# Mutating a minibinder against a phage DNA packaging protein

The target is a phage DNA packaging protein from Lactobacillaceae, possibly just one domain of it: MADETDELLDDLKLSLRIDGDDDDSLLNRLLSAARSNIVGKVGNNITGFYDHNDEFNWAVMLLASHWYINRSATDDVERYETPIALEDLTLSLKELYLVAERGVDDGQTDSGISI

The starting binder is a 70-residue minibinder: SFSEEYKGLSDEERKEAFRELSREYLRMDDDIDAAIRIAEELAKESDSELAVEYRMMAAMFKKKREKAAQ

In silico complex, binder last:
């Protein structure tokens, strides 16, 4: 539900100790970019895999918080190490995704256009 | 217990503790309440970014505990 997104913003702000709403637009953009980044690493062919997924939400918040904390050092972005837990969570998500993918084992619908 | 073993750690030991705790979250092997207390204590002992990461880890364990209580 849309409430999960609002909850994630609130949780991220608590971890960062942010009291106001001045950075909400930036934080939401970072959360959106982090979601796309993690999905790209894990997989995007299983509907609902990321719904109510606490490991995914944790990885997203870690990455968004990392970018937020280091936002003033944009000219050296490649030199900042990713959060340690992000690597472990991404690996765990990938393993879970591969297990789920084997269970589904769905081929894509073949558009089957012969000319 | 985990809490006594985590006091006064070096930076490298704190990073290793973070890896250990994240793996325990993934395995669901241990007492969630103890994991929360350890993460919160490590947040107090850590630098600004690692402190944020430990606070977030504690929040994730709390959420897992809430779901288990349903």

The target's site is mostly helical. Trp58, Met61, Leu62, Ile84, Ala85 and Leu89 offer nonpolar surface, while Glu7, Asp11, Asp54, Glu55 and Asp88 supply negative charge. The binder approaches with its second and fourth helices.

All structures and outcomes here are computed predictions, untested by experiment. Each mutant is made from, and compared with, the best design so far, called the working design.

## R19Y+E53Q+K63V

The binder's Arg19 rests on the target's Ile84, Glu53 meets Leu62 and Pro83, and Lys63 forms salt bridges with Glu7 and Asp11. Does predicted binding rise after R19Y+E53Q+K63V?

No, it falls, and the binder cannot be placed reliably. Valine cannot keep the lysine's salt bridges, a plausible cost, though any of the mutations could contribute.

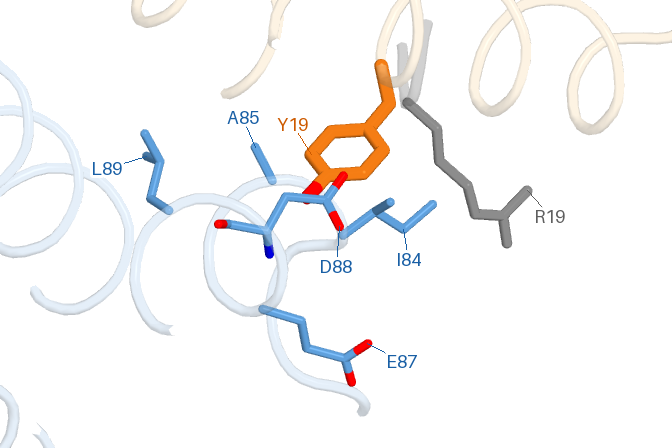
R19Y overlaid on the earlier pose near target Ile84 and Asp88, with the old side chain gray, the new one orange and target residues blue. Each close-up shows one of several predicted models, with close polar atoms joined by dashes; some don't hold up in repeat predictions, and the text doesn't count them.

## R19Y+L26F+E49Y+M57R

Besides Arg19's contact with target Ile84, binder Leu26 touches Glu55, Leu89 and Ser92, Glu49 hydrogen-bonds to His66 and Asn70, and Met57 lies against Trp58. Is this mutant predicted to bind better?

No, far worse, with no trustworthy docking. Three aromatic rings and a new charge may be more than the interface can accommodate.

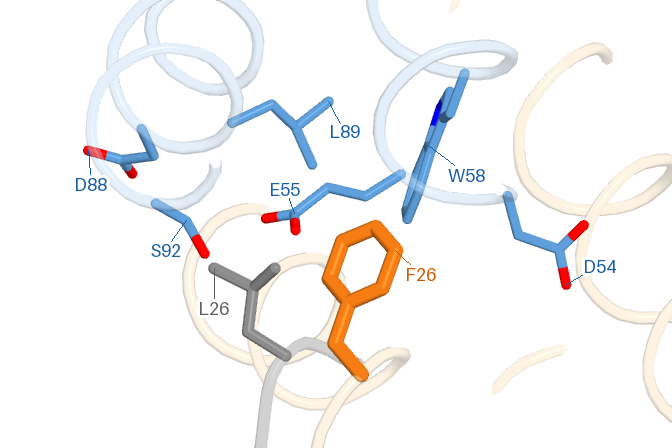
L26F near target Glu55, Leu89 and Ser92.

## A59I

The binder's Ala59, on the fourth helix, has no steady contact with the target. Would you call A59I a gain or a loss for predicted binding?

Seemingly a gain, and it becomes the working design. Ile59 reaches the target's Asp11, Leu14 and Ser15, probably covering surface that alanine's methyl group leaves open.

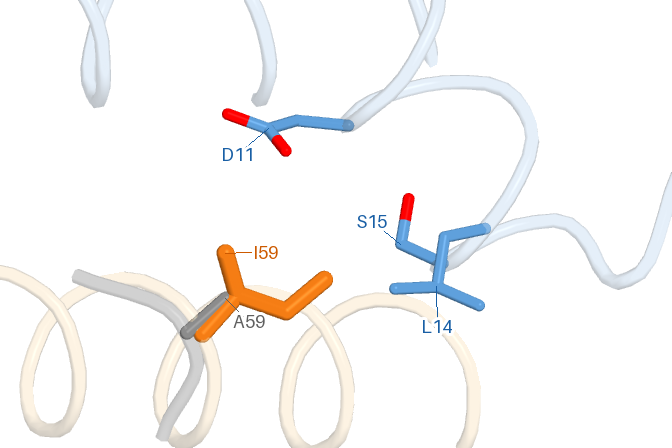
A59I beside target Asp11, Leu14 and Ser15.

## E49D+V52A+I59D+K67R

Binder Glu49 hydrogen-bonds to target His66 and Asn70, Val52 nestles against Ser15, Leu16 and Ile69, Ile59 covers Asp11 and Leu14, and Lys67 pairs with Asp54. Do these mutations raise predicted binding?

No, it falls steeply, and the arrangement becomes uncertain. Likely costs include a shorter reach at 49, less nonpolar bulk at 52 and a negative charge facing the target's Asp11.

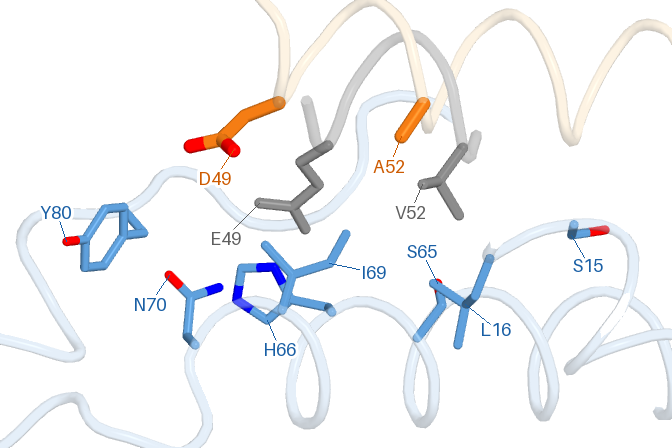
E49D+V52A near target Leu16, His66, Ile69 and Asn70.

## E53M+K63S+K67R

The binder's Glu53 touches target Leu62 and Pro83, while Lys63 and Lys67 pair with Asp11 and Asp54. Does the binder hold the target better in the model with E53M+K63S+K67R?

No, worse. Met53 adds a contact with the target's Ile84 and Arg67 keeps its salt bridge, but Ser63 loses touch with the target. That lost charge pair may outweigh the extra packing.

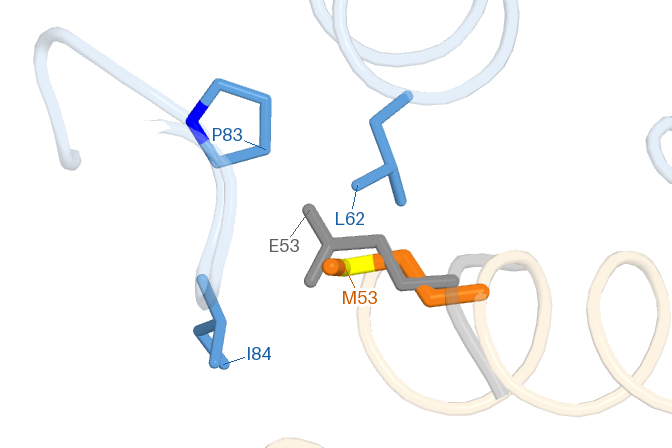
E53M beside target Leu62, Pro83 and Ile84.

## F18N+V52T+R55L+I59N

Binder Phe18 touches target Ala85, Val52 sits by Leu16 and Ile69, Arg55 hydrogen-bonds to Ser15's backbone, and Ile59 meets Leu14. Would you expect a gain or a loss?

Seemingly a large loss, with no dependable model of the complex. Three nonpolar contacts turn polar, and leucine's side chain cannot donate the hydrogen bond. Their separate costs are unknown.

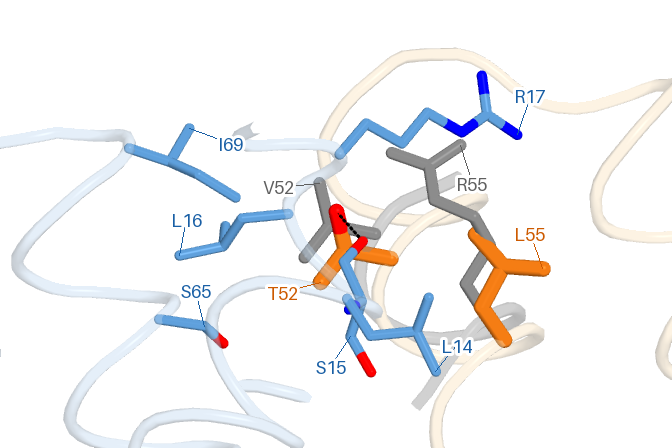
V52T+R55L near target Ser15, Leu16, Arg17 and Ile69.

## Y25M+L26K+R55N+I59V

The binder's Tyr25 leans on target Trp58, Leu26 reaches Leu89 and its neighbors, Arg55 bonds to Ser15's backbone, and Ile59 lies against Leu14. Does computed binding rise here?

No, it falls sharply, and no convincing placement emerges. Losing the ring at 25, adding charge at 26 and shortening 55 and 59 could weaken both helices' hold.

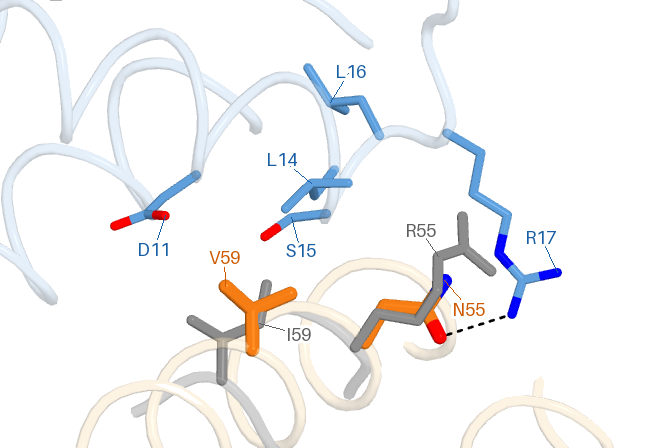
R55N+I59V near target Asp11, Leu14, Ser15 and Arg17.

## Y25N

This time only the binder's Tyr25 changes, the aromatic partner of the target's Trp58. Is binding predicted to be better with asparagine?

No, worse. Asn25 only grazes Trp58, and a new salt bridge from binder Arg19 to target Asp88 does not compensate. The tryptophan's broad ring probably needs a larger, less polar neighbor.

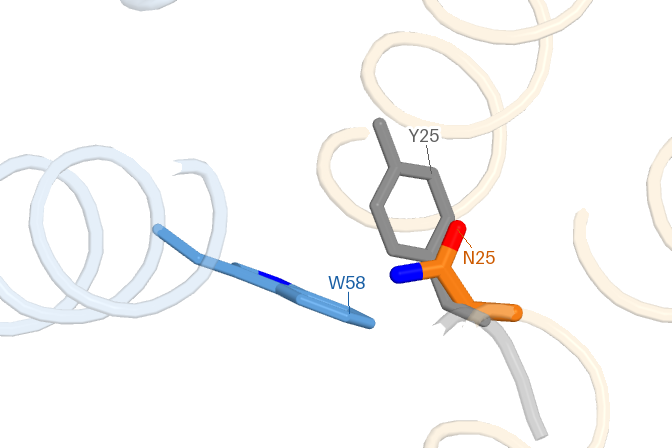
Y25N beside target Trp58, with the old binder laid onto the new pose.

## R23Q+R55K+M60P+K67R

Binder Arg23 pairs with target Asp88, Arg55 bonds to Ser15's backbone, Met60 lies across Asp54 and Trp58, and Lys67 pairs with Asp54. Is this mutant a predicted gain or loss?

Seemingly a heavy loss, and the binder's position is left in doubt. Proline in mid-helix breaks backbone hydrogen bonding, making M60P a natural suspect, though R23Q also removes a charge pair.

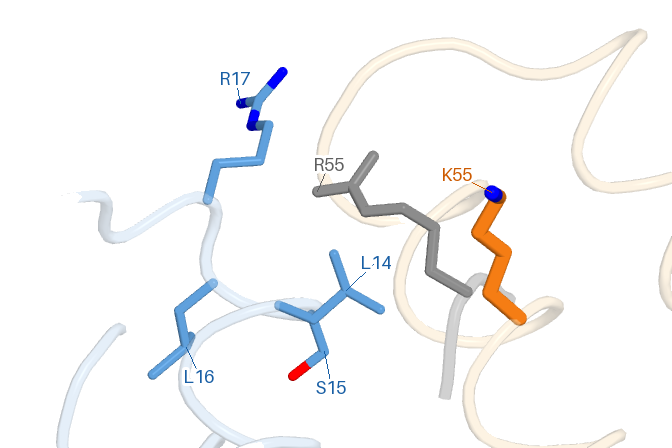
R55K near target Ser15 and Arg17.

## E16Q+S22V+A34E+E53Q

The binder's Ser22 touches target Ala85, and Glu53 touches Leu62 and Pro83. Its Glu16 and Ala34 make no steady contact. Does modelled binding rise with these mutations?

Yes, it rises, and all four enter the working design. Val22 meets the target's Trp58, Ala85 and Leu89, Gln53 keeps only Leu62, and Gln16 and Glu34 stay clear. Valine suits that nonpolar patch and may explain the gain, but it is not tested alone.

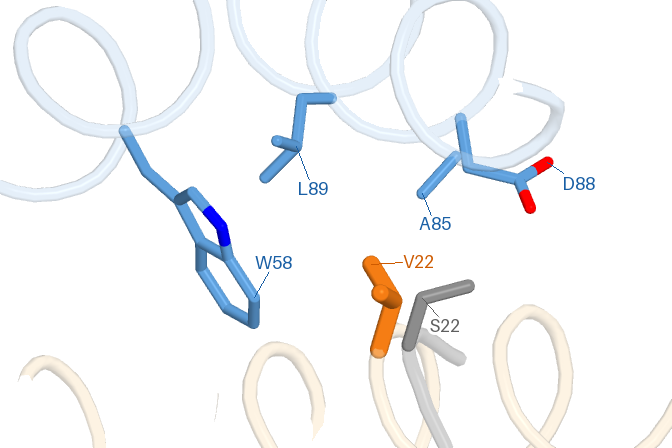
S22V among target Trp58, Ala85 and Leu89.

## K15Q+K44R+M56I

Binder Lys15 now pairs with target Glu81, Lys44 is off the interface, and Met56 sits among Ser15, Trp58, Met61 and Leu62. Should we expect this mutant to bind better?

No, it is predicted to do worse. Gln15 trades the salt bridge for contact with the target's Ile84, Arg44 stays away, and Ile56 keeps the same neighbors. The lost charge or the altered shape at 56 could be responsible.

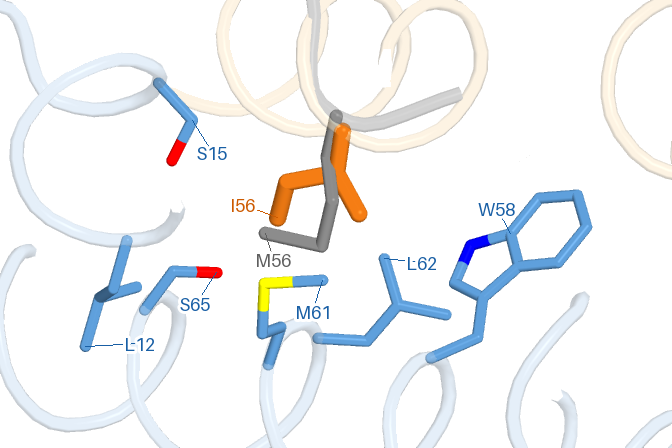
M56I among target Ser15, Trp58, Met61 and Leu62.

## K15R+Y25F+L26Y+K63Y

The binder's Lys15 pairs with target Glu81, Tyr25 touches Trp58, Leu26 meets Glu55, Leu89 and Ser92, and Lys63 pairs with Glu7 and Asp11. Would you predict a gain or a loss?

Seemingly a loss. Arg15 and Phe25 keep their partners. Tyr26 hydrogen-bonds to the target's Glu55 but leaves Leu89 and Ser92, and Tyr63 offers only a hydrogen bond and packing to Asp11. These bonds may be poor substitutes for nonpolar contact and salt bridges.

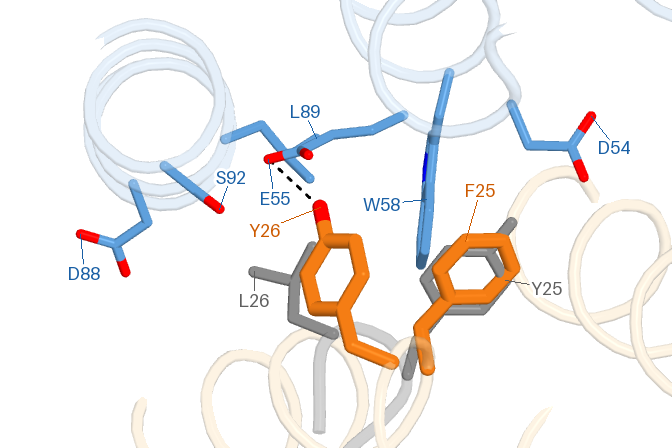
L26Y+Y25F near target Glu55, Trp58, Leu89 and Ser92.

## F18H+E49K+R55L

Binder Phe18 rests on target Ala85, Glu49 hydrogen-bonds to His66 and Asn70, and Arg55 bonds to Ser15's backbone. Does predicted binding go up after F18H+E49K+R55L?

No, it drops a long way, and no reliable fit appears. Reversing the charge at 49 and removing the donor at 55 may undo neighboring polar anchors, while position 18 becomes more polar.

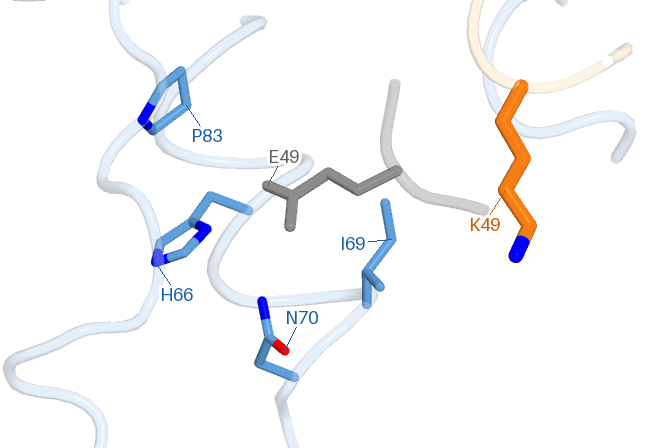
E49K overlaid on the earlier pose near target His66, Ile69 and Asn70.

## R19E

The binder's Arg19 lies against target Ile84 and forms a salt bridge with Asp88. Is the reversed charge better for computed binding?

No, about the same, and the working design stays as it is. Glu19 still touches Ile84, although it now sits near Asp88's like charge. This salt bridge seems dispensable, perhaps because water screens it.

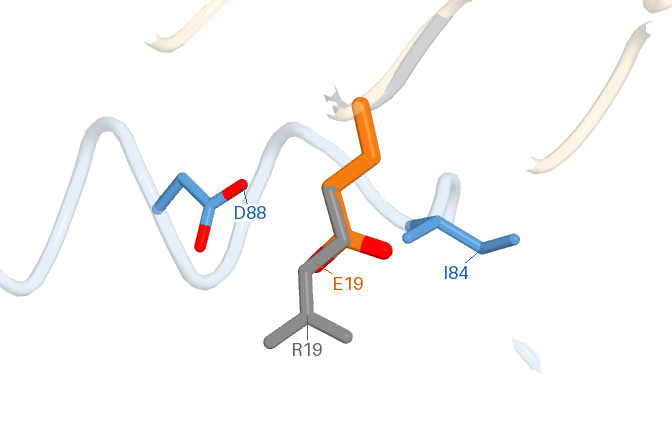
R19E beside target Ile84 and Asp88.

## M56I

Here the binder's Met56 changes alone, amid the target's Ser15, Trp58, Met61 and Leu62. Is isoleucine a predicted gain or loss?

Seemingly a loss. Ile56 touches the same residues, so the contacts do not explain it. Flexible methionine may fit this hollow better than a side chain that branches next to the backbone.

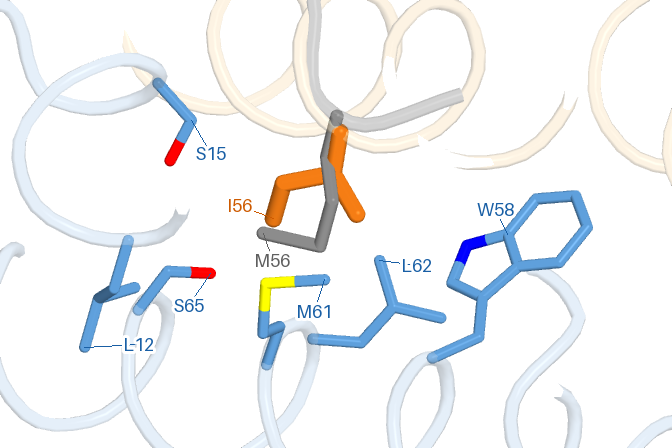
M56I on its own, with target Ser15, Trp58, Met61 and Leu62.

## L26M+E49A+K63E

Binder Leu26 meets target Glu55, Leu89 and Ser92, Glu49 bonds to His66 and Asn70, and Lys63 pairs with Glu7 and Asp11. Do these mutations lift modelled binding?

No, it falls greatly. Met26 loses the target's Ser92, Ala49 touches only Tyr80, and Glu63 faces the negative Glu7 and Asp11. Repulsion and the missing hydrogen bonds probably compound each other.

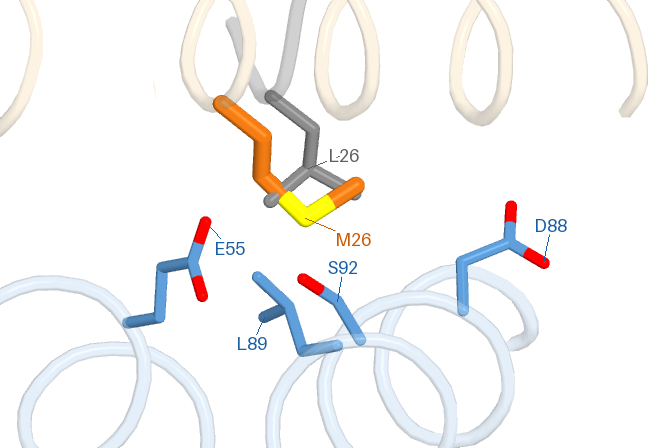
L26M near target Glu55, Leu89 and Ser92.

## I32P+A35G+M57A

The binder's Ile32 and Ala35, in the third helix, have no steady target contact, while Met57 lies against the target's Trp58. Is this mutant predicted to bind better?

Yes, far better, and it becomes the working design. Ala57 still touches Trp58, which binder Phe18 now reaches too. The smaller side chain may make room for that ring, although Pro32 and Gly35, still off the interface, could help by adjusting the fold.

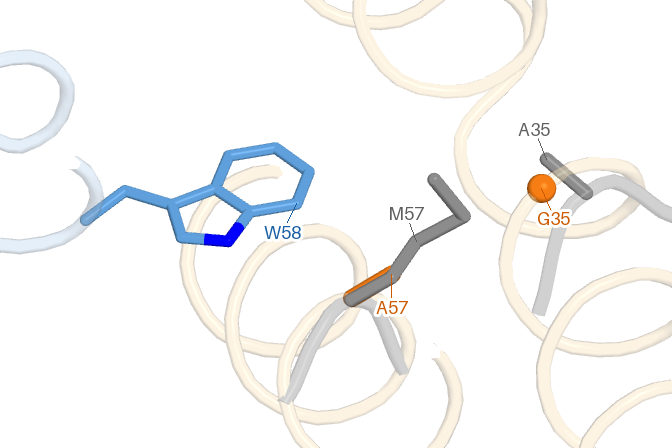
M57A+A35G, with target Trp58.

## K15Q+F18V+K64L

Binder Phe18 now spans the target's Trp58, Leu62 and Ala85, while Lys15 and Lys64 have no steady partners. Would you expect K15Q+F18V+K64L to be a gain or a loss?

Seemingly a loss. Val18 keeps only Ala85, Gln15 brushes the target's Ile84, and Leu64 stays clear. Valine's shorter reach is the likeliest cause, though it is not isolated.

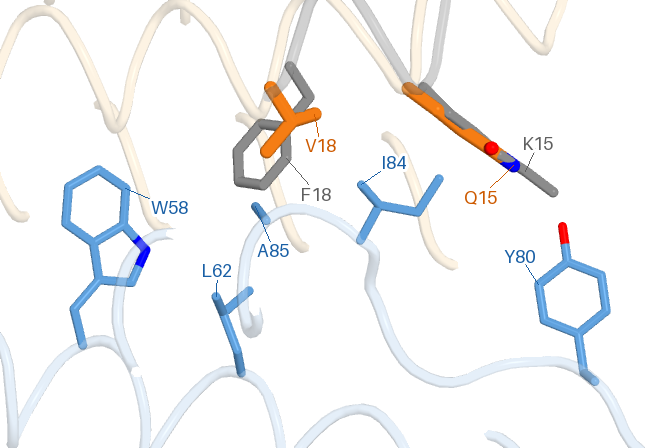
F18V+K15Q near target Trp58, Leu62, Ile84 and Ala85.

## What this target wants from a binder

The best design carries E16Q+S22V+I32P+A34E+A35G+E53Q+M57A+A59I. It is predicted to bind far better than the start, with a confidently modelled interface: SFSEEYKGLSDEERKQAFRELVREYLRMDDDPDEGIRIAEELAKESDSELAVQYRMAAIMFKKKREKAAQ

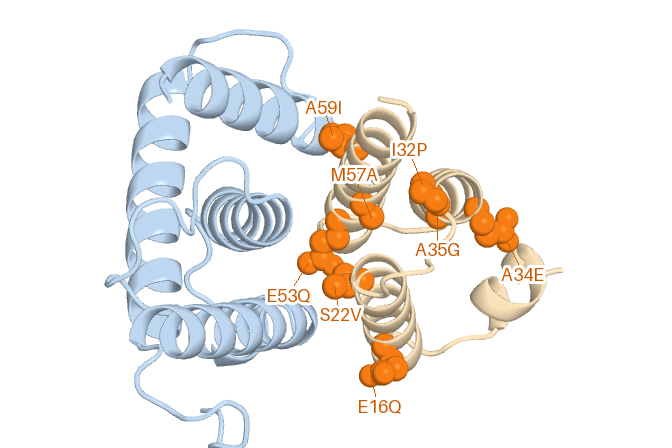
The final complex, with the target pale blue, the binder pale orange and side chains that differ from the start as orange spheres.

The predictions favor a nonpolar cluster around the target's Trp58: aromatic rings at binder positions 18 and 25, valine at 22, methionine at 56 and 60, and a small alanine at 57. Nearby, binder Leu26, Val52 and Ile59 extend the covered surface. Single mutations support Tyr25, Met56 and Ile59, while the other preferences are inferred from combined changes.

Around that core, the predictions favor binder Glu49 hydrogen-bonding to target His66, Arg55 reaching Ser15's backbone, and positive side chains at 23, 63 and 67 facing Asp88, the Glu7 and Asp11 pair, and Asp54, respectively. Binder position 19 tolerates either charge.

They disfavor asparagine at 25 and isoleucine at 56. Less certainly, they argue against shrinking Phe18, making the nonpolar contacts polar, placing an acid opposite the target's Asp11, or putting proline in the middle of the binder's fourth helix.